# Fitting a nanobody to a DUF5615 protein

This site asks a binder to do two kinds of chemistry at once. Its helices and loops expose leucine, alanine, valine and proline, which can be covered by nonpolar side chains. Among them lie polar and charged groups that need either water or a suitable partner. The target is a DUF5615 domain-containing protein from Chloroflexota, and the binder is a nanobody of 119 residues.

Target sequence: MSLRLYLDDCAFSHVLRRLLREAGHDVETPADVVPPLTGKTDLAHWLHAKAVGRVILTRNPKDFEALHTQDPVHSGVLAIDLDNDPTRDMHHRDVVRAIANLEATGVTIAGGFWSLNSYRW

Starting nanobody: EVQLVESGGGVVQPGGSLRLSCAASGSISRIIGTAWYRQAPGKQRELVALIESKGNASSADSVKGRFTISRVNAKDTVYLQMNSLRPEDTALYYCYMVVRRSGLWADYWGQGTLVTVSS

Structure prediction before any mutation:
């Protein structure tokens, strides 16, 4: 399946973007937006992703979970958290697989805050 | 219920200026953020400028130095000052606003205001 994704600054990687696009996702990054949103606040990313109907992919789960609590109407948030054990941190291919696993569950992604770490199988 | 009232569009010559306004009508506690988007015929809607509740503003590189977004908190109004207008700025301009109501946020789109830049 495919998602319309917006990567925040913390999630952005040329490799991750390439792998997500190879998996069939429509990926927008802060640098792709006109004006560029690179280095802007989480709120700026939130406003833009909502306006254009994109699912946010972030490595900053605490800040985006707080936004989700204030504003539960959005296209979805996919969060990557660091593990207490660094050898278990999600690599780019793990992120792509976790998204595919989440999609395979059949859940409605919109309106949800989803920890991709829970979909590592 | 909240409506966004956009105004200030029109027809101007190249090099001219317009000031667009976007006002939230209805009961809101505050504006969280506002963005202006534009859509020219046959093109996708694109971000023009964005302003956050603390006044942080961003504008597109294509309009950098020509467009300024600002907010007047007491009137729940956001403005887009458009200077040195070019024919490629011709588009429908839409206000997008996220507001706080009753402890939660809600988002709204304006109906669009047409800006035509023609010689």
């Amino acid at each position: 399946m495919s998602l319309r994704l917006y990567l925040d600054d913390c999630a952005f990687s040329h490799v991750l973007r390439r792998l997500l696009r190879e998996a069939g996702h429509d990926v927008e990054t802060p640098a792709d937006v006109v004006p560029p949103l690179t280095g802007k606040t989480d709120l700026a990313h939130w406003l833009h992703a909502k306006a254009v109907g994109r699912v946010i992919l972030t490595r900053n789960p605490k800040d985006f979970e707080a936004l989700h609590t204030q504003d539960p109407v959005h296209s979805g948030v996919l969060a990557i958290d660091l593990d207490n054990d660094p050898t278990r941190d999600m690599h780019h291919r793990d992120v792509v697989r976790a998204i595919a696993n989440l999609e395979a569950t059949g859940v409605t992604i919109a309106g949800g805050f989803w920890s991709l770490n829970s979909y590592r199988w | 219920e909240v409506q966004l009232v956009e105004s200030g569009g029109g027809v101007v010559q190249p090099g001219g200026s317009l000031r667009l306004s976007c006002a939230a009508s209805g009961s809101i506690s505050r504006i969280i953020g506002t963005a202006w988007y534009r859509q020219a015929p046959g093109k996708q809607r694109e971000l023009v400028a964005l302003i956050e509740s603390k006044g942080n503003a961003s504008s597109a590189d294509s309009v950098k130095g020509r467009f300024t977004i600002s907010r007047v908190n007491a009137k729940d109004t956001v403005y887009l000052q458009m200077n040195s207008l070019r024919p490629e700025d011709t588009a429908l301009y839409y206000c997008y606003m996220v507001v706080r109501r009753s402890g939660l946020w809600a988002d709204y789109w304006g109906q669009g205001t047409l800006v035509t830049v023609s010689s």

Every structure here, and every gain, loss or neutral effect, is a computational estimate and not a measurement. Residues are numbered sequentially along each chain, not by an antibody scheme. Each trial makes one mutation in the working design, meaning the best nanobody so far.

At the start, the binder's three variable loops, CDR1, CDR2 and CDR3, all touch the target. Its framework contributes too: binder Tyr37 hydrogen-bonds to target His48, and binder Leu47 rests against target Val33, Pro35 and Leu37.

## CDR2 and the surface around target Ala44

Where does the asparagine 56 to phenylalanine variant land relative to the working design? It is predicted to be on par. Binder Asn56 only grazes target Thr41, whereas the phenylalanine ring packs against it. Covering this small, partly polar residue seems to earn little, and asparagine stays.

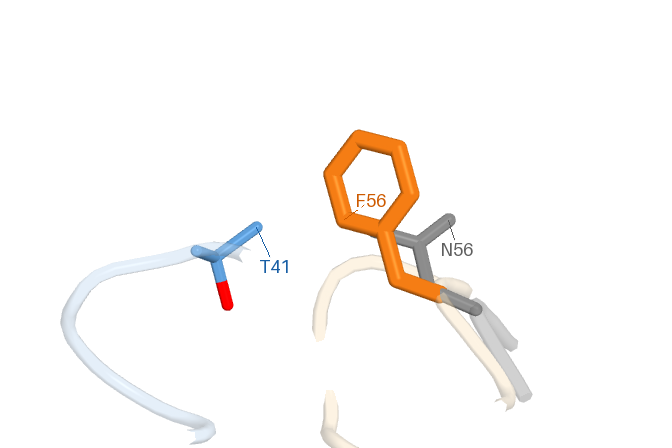
Asparagine 56 to phenylalanine beside target Thr41, with the old side chain gray, the new one orange and target residues blue. Only one of the repeated predictions is pictured each time, with dashes for its possible hydrogen bonds; a bond that most other predictions lack is treated as absent in the text.

What does leucine 50 to tyrosine do to binding? It weakens predicted binding. Binder Leu50 lies against target Ala44 and Leu47, a nonpolar patch on a helix. The tyrosine variant has no reliable modelled placement, so a poor fit for its larger, hydroxyl-bearing ring is only an inference.

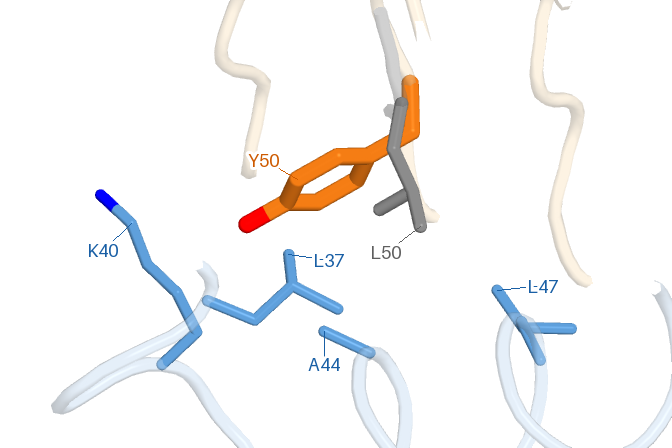
Leucine 50 to tyrosine, with target Leu37, Lys40, Ala44 and Leu47.

Does the leucine 50 to isoleucine variant retain, exceed or fall short of the working design's binding? It is expected to fall short. The leucine's contacts with target Ala44 and Leu47 give way to an uncertain binding arrangement. Isoleucine is equally large and nonpolar but branches nearer the backbone, which suggests that shape matters here.

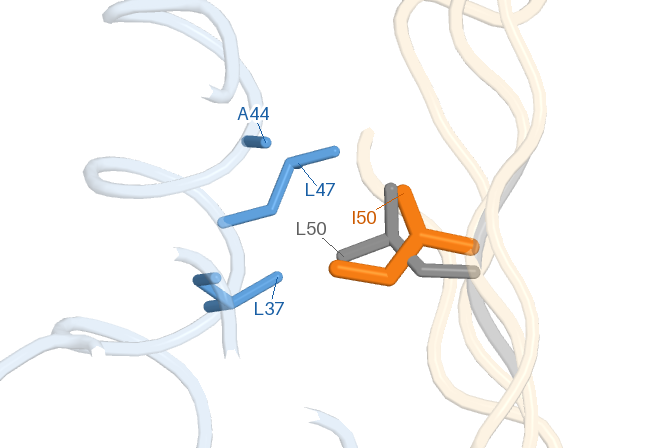
Leucine 50 to isoleucine, with target Leu37, Ala44 and Leu47.

Where does serine 58 to isoleucine leave the nanobody? It is predicted to fall far below the working design. Binder Ser58 just brushes target Lys40, and with isoleucine the complex cannot be modelled with confidence. A bulky nonpolar group may crowd this spot, though the contacts cannot confirm that.

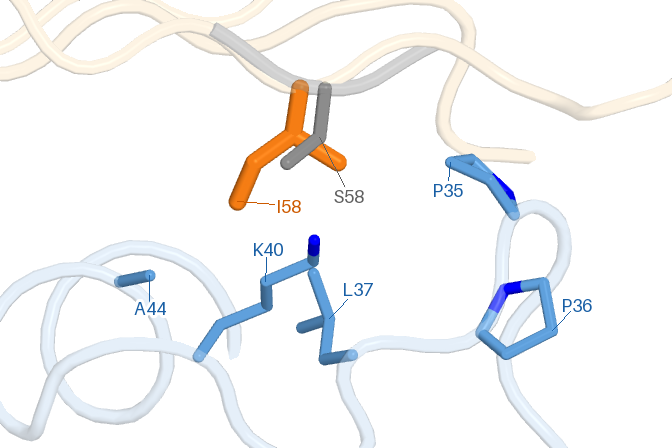
Serine 58 to isoleucine, with target Pro35, Pro36, Leu37, Lys40 and Ala44.

## Across the CDR loops

What does arginine 100 to glutamine do to binding? It strengthens predicted binding, and the variant becomes the working design. In CDR3, binder Arg100 has no lasting target contact, while glutamine lightly touches target Gln70. Elsewhere, binder Tyr37 gains packing against target Val52, and binder Val63 replaces binder Ala60 against target Pro35. Removing a positive charge or slightly reseating the framework might help, but this trial cannot separate the two.

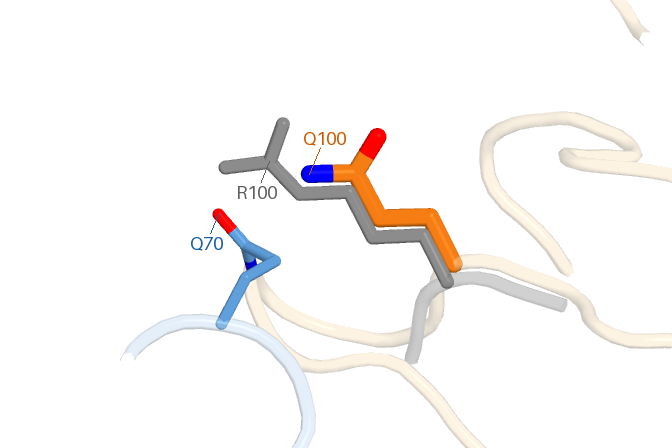
Arginine 100 to glutamine, with target Gln70.

Does the serine 59 to threonine variant match, exceed or fall short of the working design? It falls short in predicted binding. Binder Ser59 makes no consistent contact, and threonine only skims target Pro35. That proline also returns from binder Val63 to binder Ala60. The added methyl group may nudge the local backbone into a less favorable position.

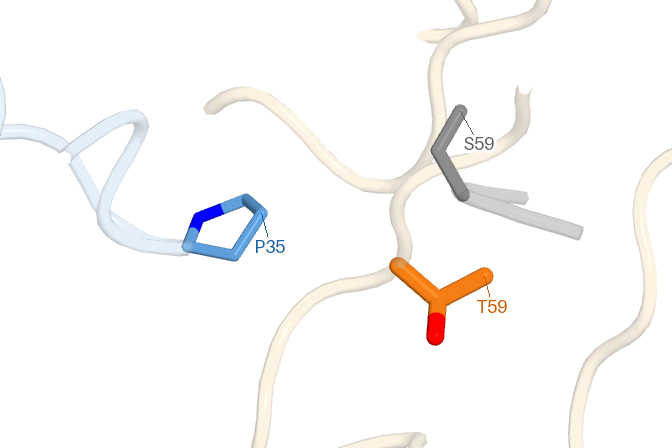
Serine 59 to threonine near target Pro35, with the old binder laid onto the new pose.

Where does the isoleucine 32 to serine variant land? It is predicted to land far below the working design. Binder Ile32, in CDR1, packs against target Leu43, and the serine variant yields no dependable pose. A short, polar side chain probably cannot provide the nonpolar cover that this leucine needs.

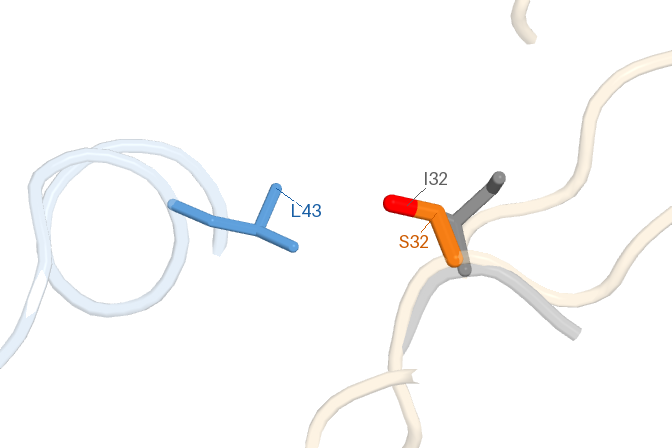
Isoleucine 32 to serine near target Leu43, with the variant laid onto the earlier design's pose.

## CDR2 and the stretch from target Leu37 to Leu47

What does glutamate 52 to glutamine do to binding? Predicted binding weakens. Binder Glu52 hydrogen-bonds to target Thr41 and packs against both Thr41 and Leu43. With glutamine the nanobody adopts a different pose, in which this residue bonds to target Asp71. The side chains are similar in size, so the carboxylate, a strong hydrogen-bond acceptor, may help to hold the original arrangement.

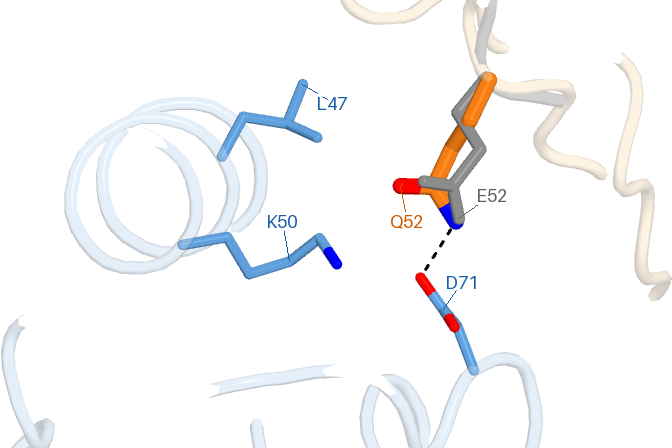
Glutamate 52 to glutamine, with target Leu47, Lys50 and Asp71 and the old binder laid onto the new pose.

Does the asparagine 56 to tyrosine variant retain, exceed or fall short of the working design's binding? It is computed to fall short. Neither residue keeps a regular target contact in this background. Binder Glu52, however, loses its packing against target Thr41, and target Pro35 passes from binder Val63 to binder Ala60. The cost may be indirect, and since phenylalanine was neutral in the earlier background, ring size alone is not an established cause.

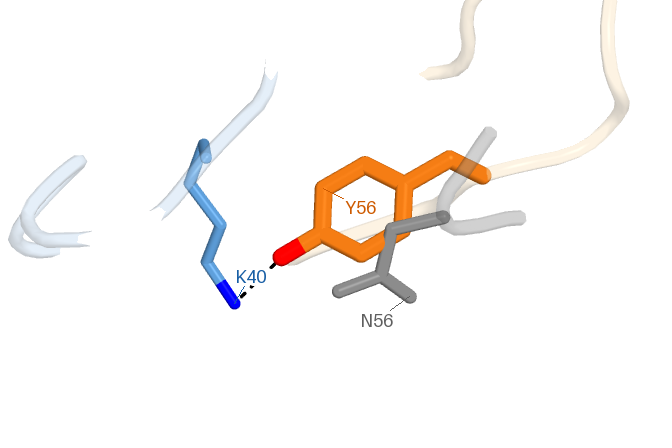
Asparagine 56 to tyrosine, with target Lys40.

Where does leucine 50 to valine place the nanobody? The prediction puts it far below the working design. The leucine's fit against target Ala44 and Leu47 is replaced by no trustworthy arrangement. Valine branches early, like isoleucine, and is also shorter, so it may fail to reach across the patch.

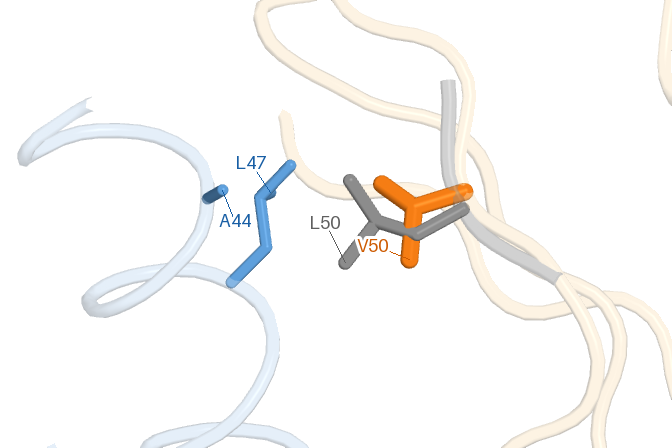
Leucine 50 to valine near target Ala44 and Leu47, with the variant laid onto the earlier design's pose.

What does serine 59 to glycine do to binding? It strengthens predicted binding, and this mutation joins Gln100 in the working design. Neither serine nor glycine holds a steady contact with the target, so contacts do not explain the gain. Given the loss with threonine, this part of the binder may benefit from less bulk or more backbone freedom.

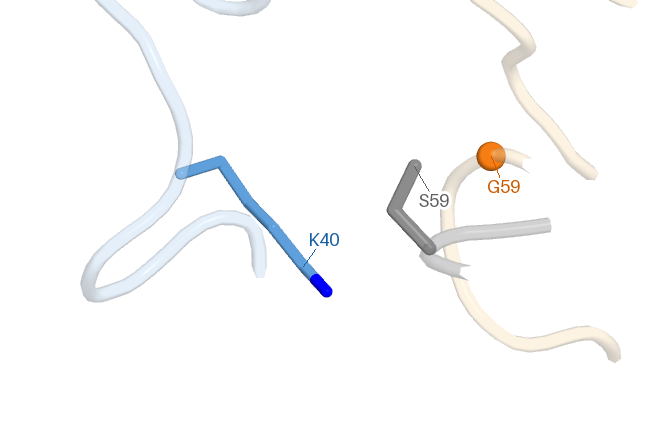
Serine 59 to glycine, with target Lys40.

Does the leucine 50 to phenylalanine variant keep pace with the working design, exceed it or fall short? Its predicted binding falls far short. The ring keeps target Ala44 and reaches target Leu37 and Lys40, but gives up target Leu47. Binder Tyr37 also stops packing against target His48, as does binder Tyr96 against target Lys50. The ring may wedge the surfaces out of register, fitting the view that this position needs leucine's particular shape.

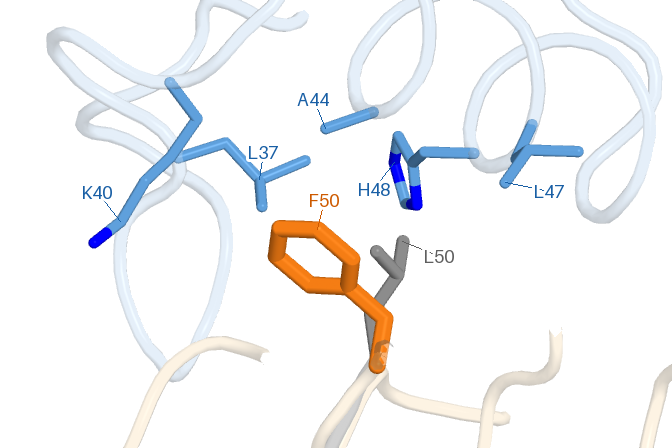
Leucine 50 to phenylalanine, with target Leu37, Lys40, Ala44, Leu47 and His48.

## CDR3, CDR2 and the target helices

Where does the tryptophan 105 to phenylalanine variant land? It is predicted to sit far below the working design. Binder Trp105 packs against target Leu43, Leu67, Gln70 and Asp71, and forms a backbone-to-backbone hydrogen bond with Gln70. Phenylalanine keeps that bond and the packing against Gln70 and Asp71, but loses both leucines. The larger indole ring's reach to those nonpolar residues is probably what counts.

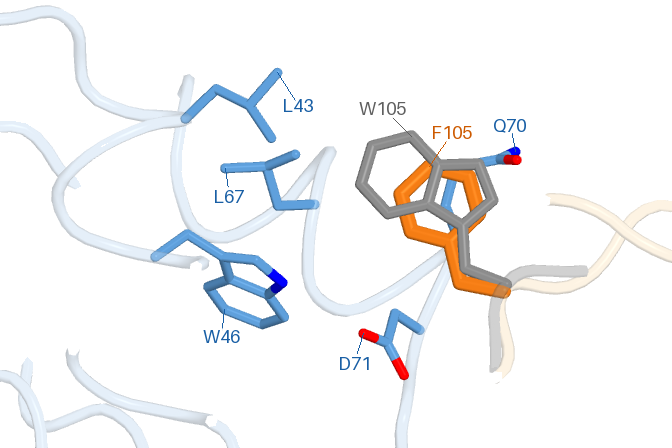
Tryptophan 105 to phenylalanine, with target Leu43, Trp46, Leu67, Gln70 and Asp71.

What does leucine 104 to phenylalanine do to binding? Predicted binding holds steady, and leucine stays. Binder Leu104 grazes target Thr69 and Gln70, while phenylalanine grazes only Gln70. Binder Ser62 gains packing against target Pro35, and binder Trp105 loses its backbone bond to target Gln70. Extra nonpolar surface seems to have little to cover here.

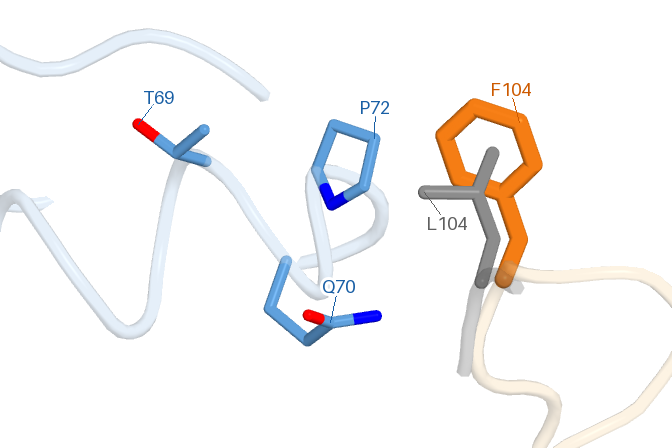
Leucine 104 to phenylalanine, with target Thr69, Gln70 and Pro72.

Does the glutamate 52 to threonine variant retain, exceed or fall short of the working design's binding? It is expected to fall short. Threonine packs against target Leu43 and Ala44 but lacks glutamate's hydrogen bond to target Thr41. Binder Asn56 steps in to bond with and pack against Thr41, while binder Trp105 loses its backbone bond to target Gln70. As with glutamine, a neutral side chain appears to be an incomplete substitute for the carboxylate.

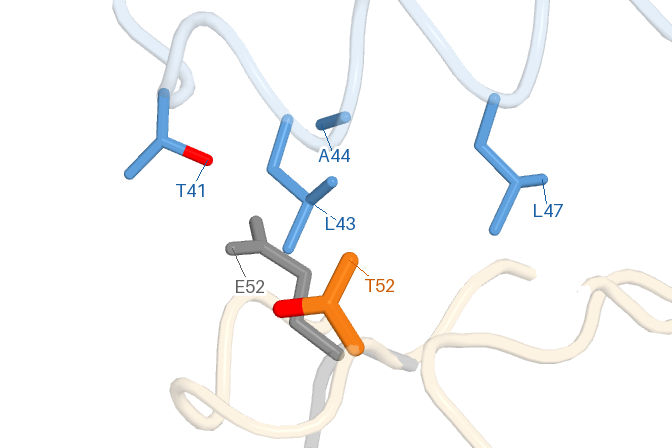
Glutamate 52 to threonine, with target Thr41, Leu43, Ala44 and Leu47.

Where does aspartate 107 to asparagine leave the nanobody? It is predicted to drop below the working design. Binder Asp107 packs against target Lys50 and forms a salt bridge with it. Asparagine preserves the packing but has no charge to pair with the lysine, which is the likely source of the loss.

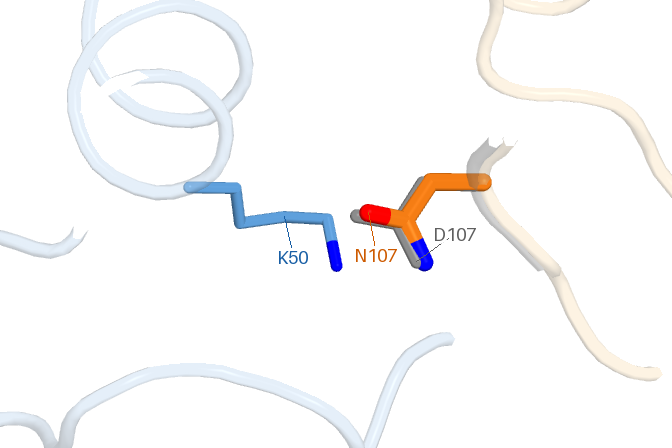
Aspartate 107 to asparagine, with target Lys50.

What does valine 98 to histidine do to binding? It greatly weakens predicted binding. Binder Val98 sits against target Leu47, whereas the histidine variant cannot be placed reliably. A larger, polar ring is plausibly a poor match for this nonpolar contact.

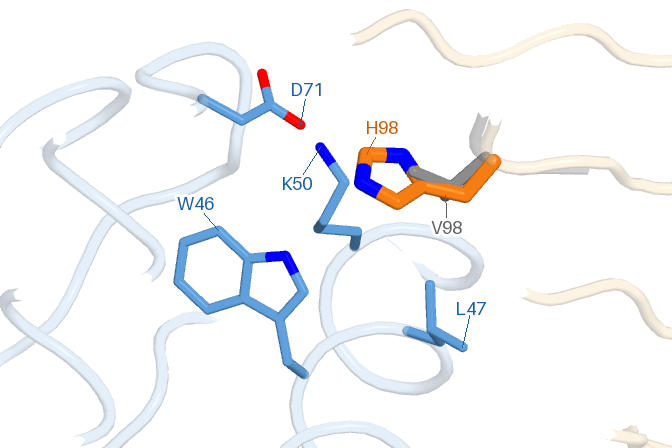
Valine 98 to histidine, with target Trp46, Leu47, Lys50 and Asp71.

Does the leucine 104 to asparagine variant retain, exceed or fall short of the working design's binding? It retains about the same predicted binding and is not adopted. Like phenylalanine, asparagine keeps a glancing contact with target Gln70 but not Thr69. Again binder Ser62 meets target Pro35, and binder Trp105 loses its backbone bond to target Gln70. Such different residues behaving alike suggests a tolerant position, and a backbone bond that can be spared.

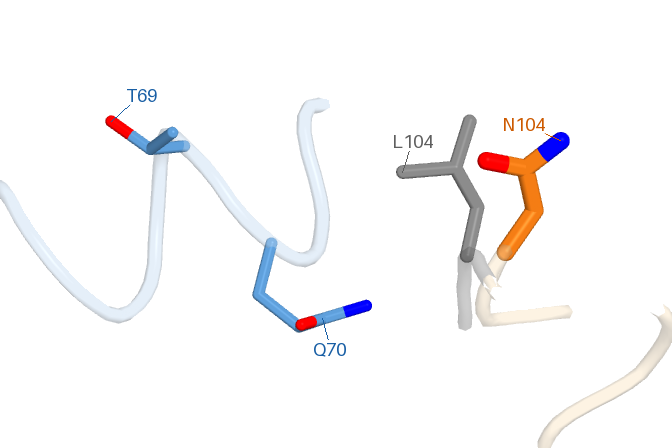
Leucine 104 to asparagine, with target Thr69 and Gln70.

Where does the tyrosine 96 to phenylalanine variant land? It is predicted to be level with the working design, so tyrosine stays. Both rings pack against target Lys50 and Ala51, suggesting that the hydroxyl adds little. Binder Tyr37 loses its packing against target His48 without an evident penalty.

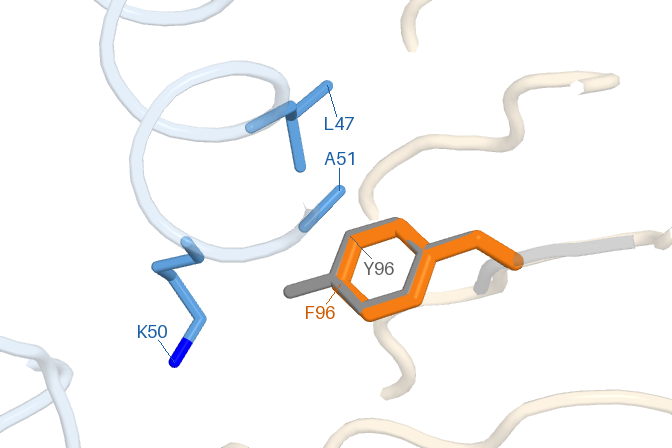
Tyrosine 96 to phenylalanine, with target Leu47, Lys50 and Ala51.

## The complex as a whole

The best design carries arginine 100 to glutamine and serine 59 to glycine. Its predicted binding is far better than that of the starting nanobody, although the modelled interface is only moderately confident.

Final nanobody: EVQLVESGGGVVQPGGSLRLSCAASGSISRIIGTAWYRQAPGKQRELVALIESKGNASGADSVKGRFTISRVNAKDTVYLQMNSLRPEDTALYYCYMVVQRSGLWADYWGQGTLVTVSS

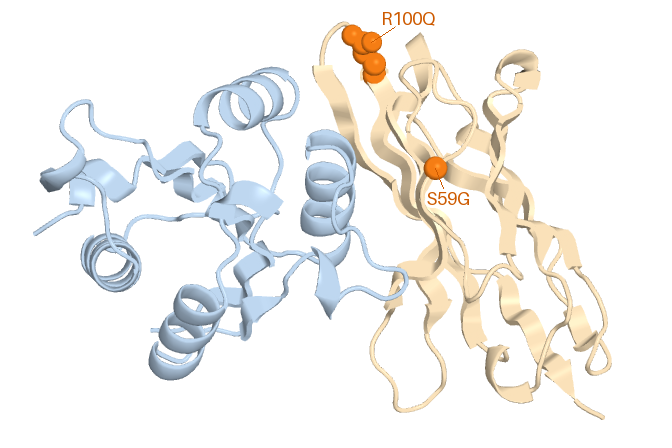
The final complex, with the target pale blue, the binder pale orange and the positions that differ from the start shown as orange spheres.

## What this target wants from a binder

The predictions favor closely fitted nonpolar side chains over the target's helical leucines. Binder Ile32 and Trp105 cover target Leu43, with the tryptophan also reaching target Leu67, while binder Leu50 and Val98 cover target Leu47. They also favor two carboxylates: binder Glu52 for target Thr41 and binder Asp107 for target Lys50.

Binder Tyr37, Leu47 and Trp109 supply framework contacts, and the backbone of binder Gly103 bonds to target Gln70, but none of these positions was varied. Either tyrosine or phenylalanine serves at binder position 96, and position 104 accepts both polar and nonpolar residues. At the margins, the predictions prefer glycine at binder position 59 and glutamine over arginine at 100.

On the binder, they argue against reshaping Leu50, shrinking Trp105, putting polar residues at 32 or 98, neutralizing either carboxylate, or adding bulk at 58 or 59. A ring at 56 brings no predicted gain. Overall, they favor preserving the fitted core and adjusting the residues around it.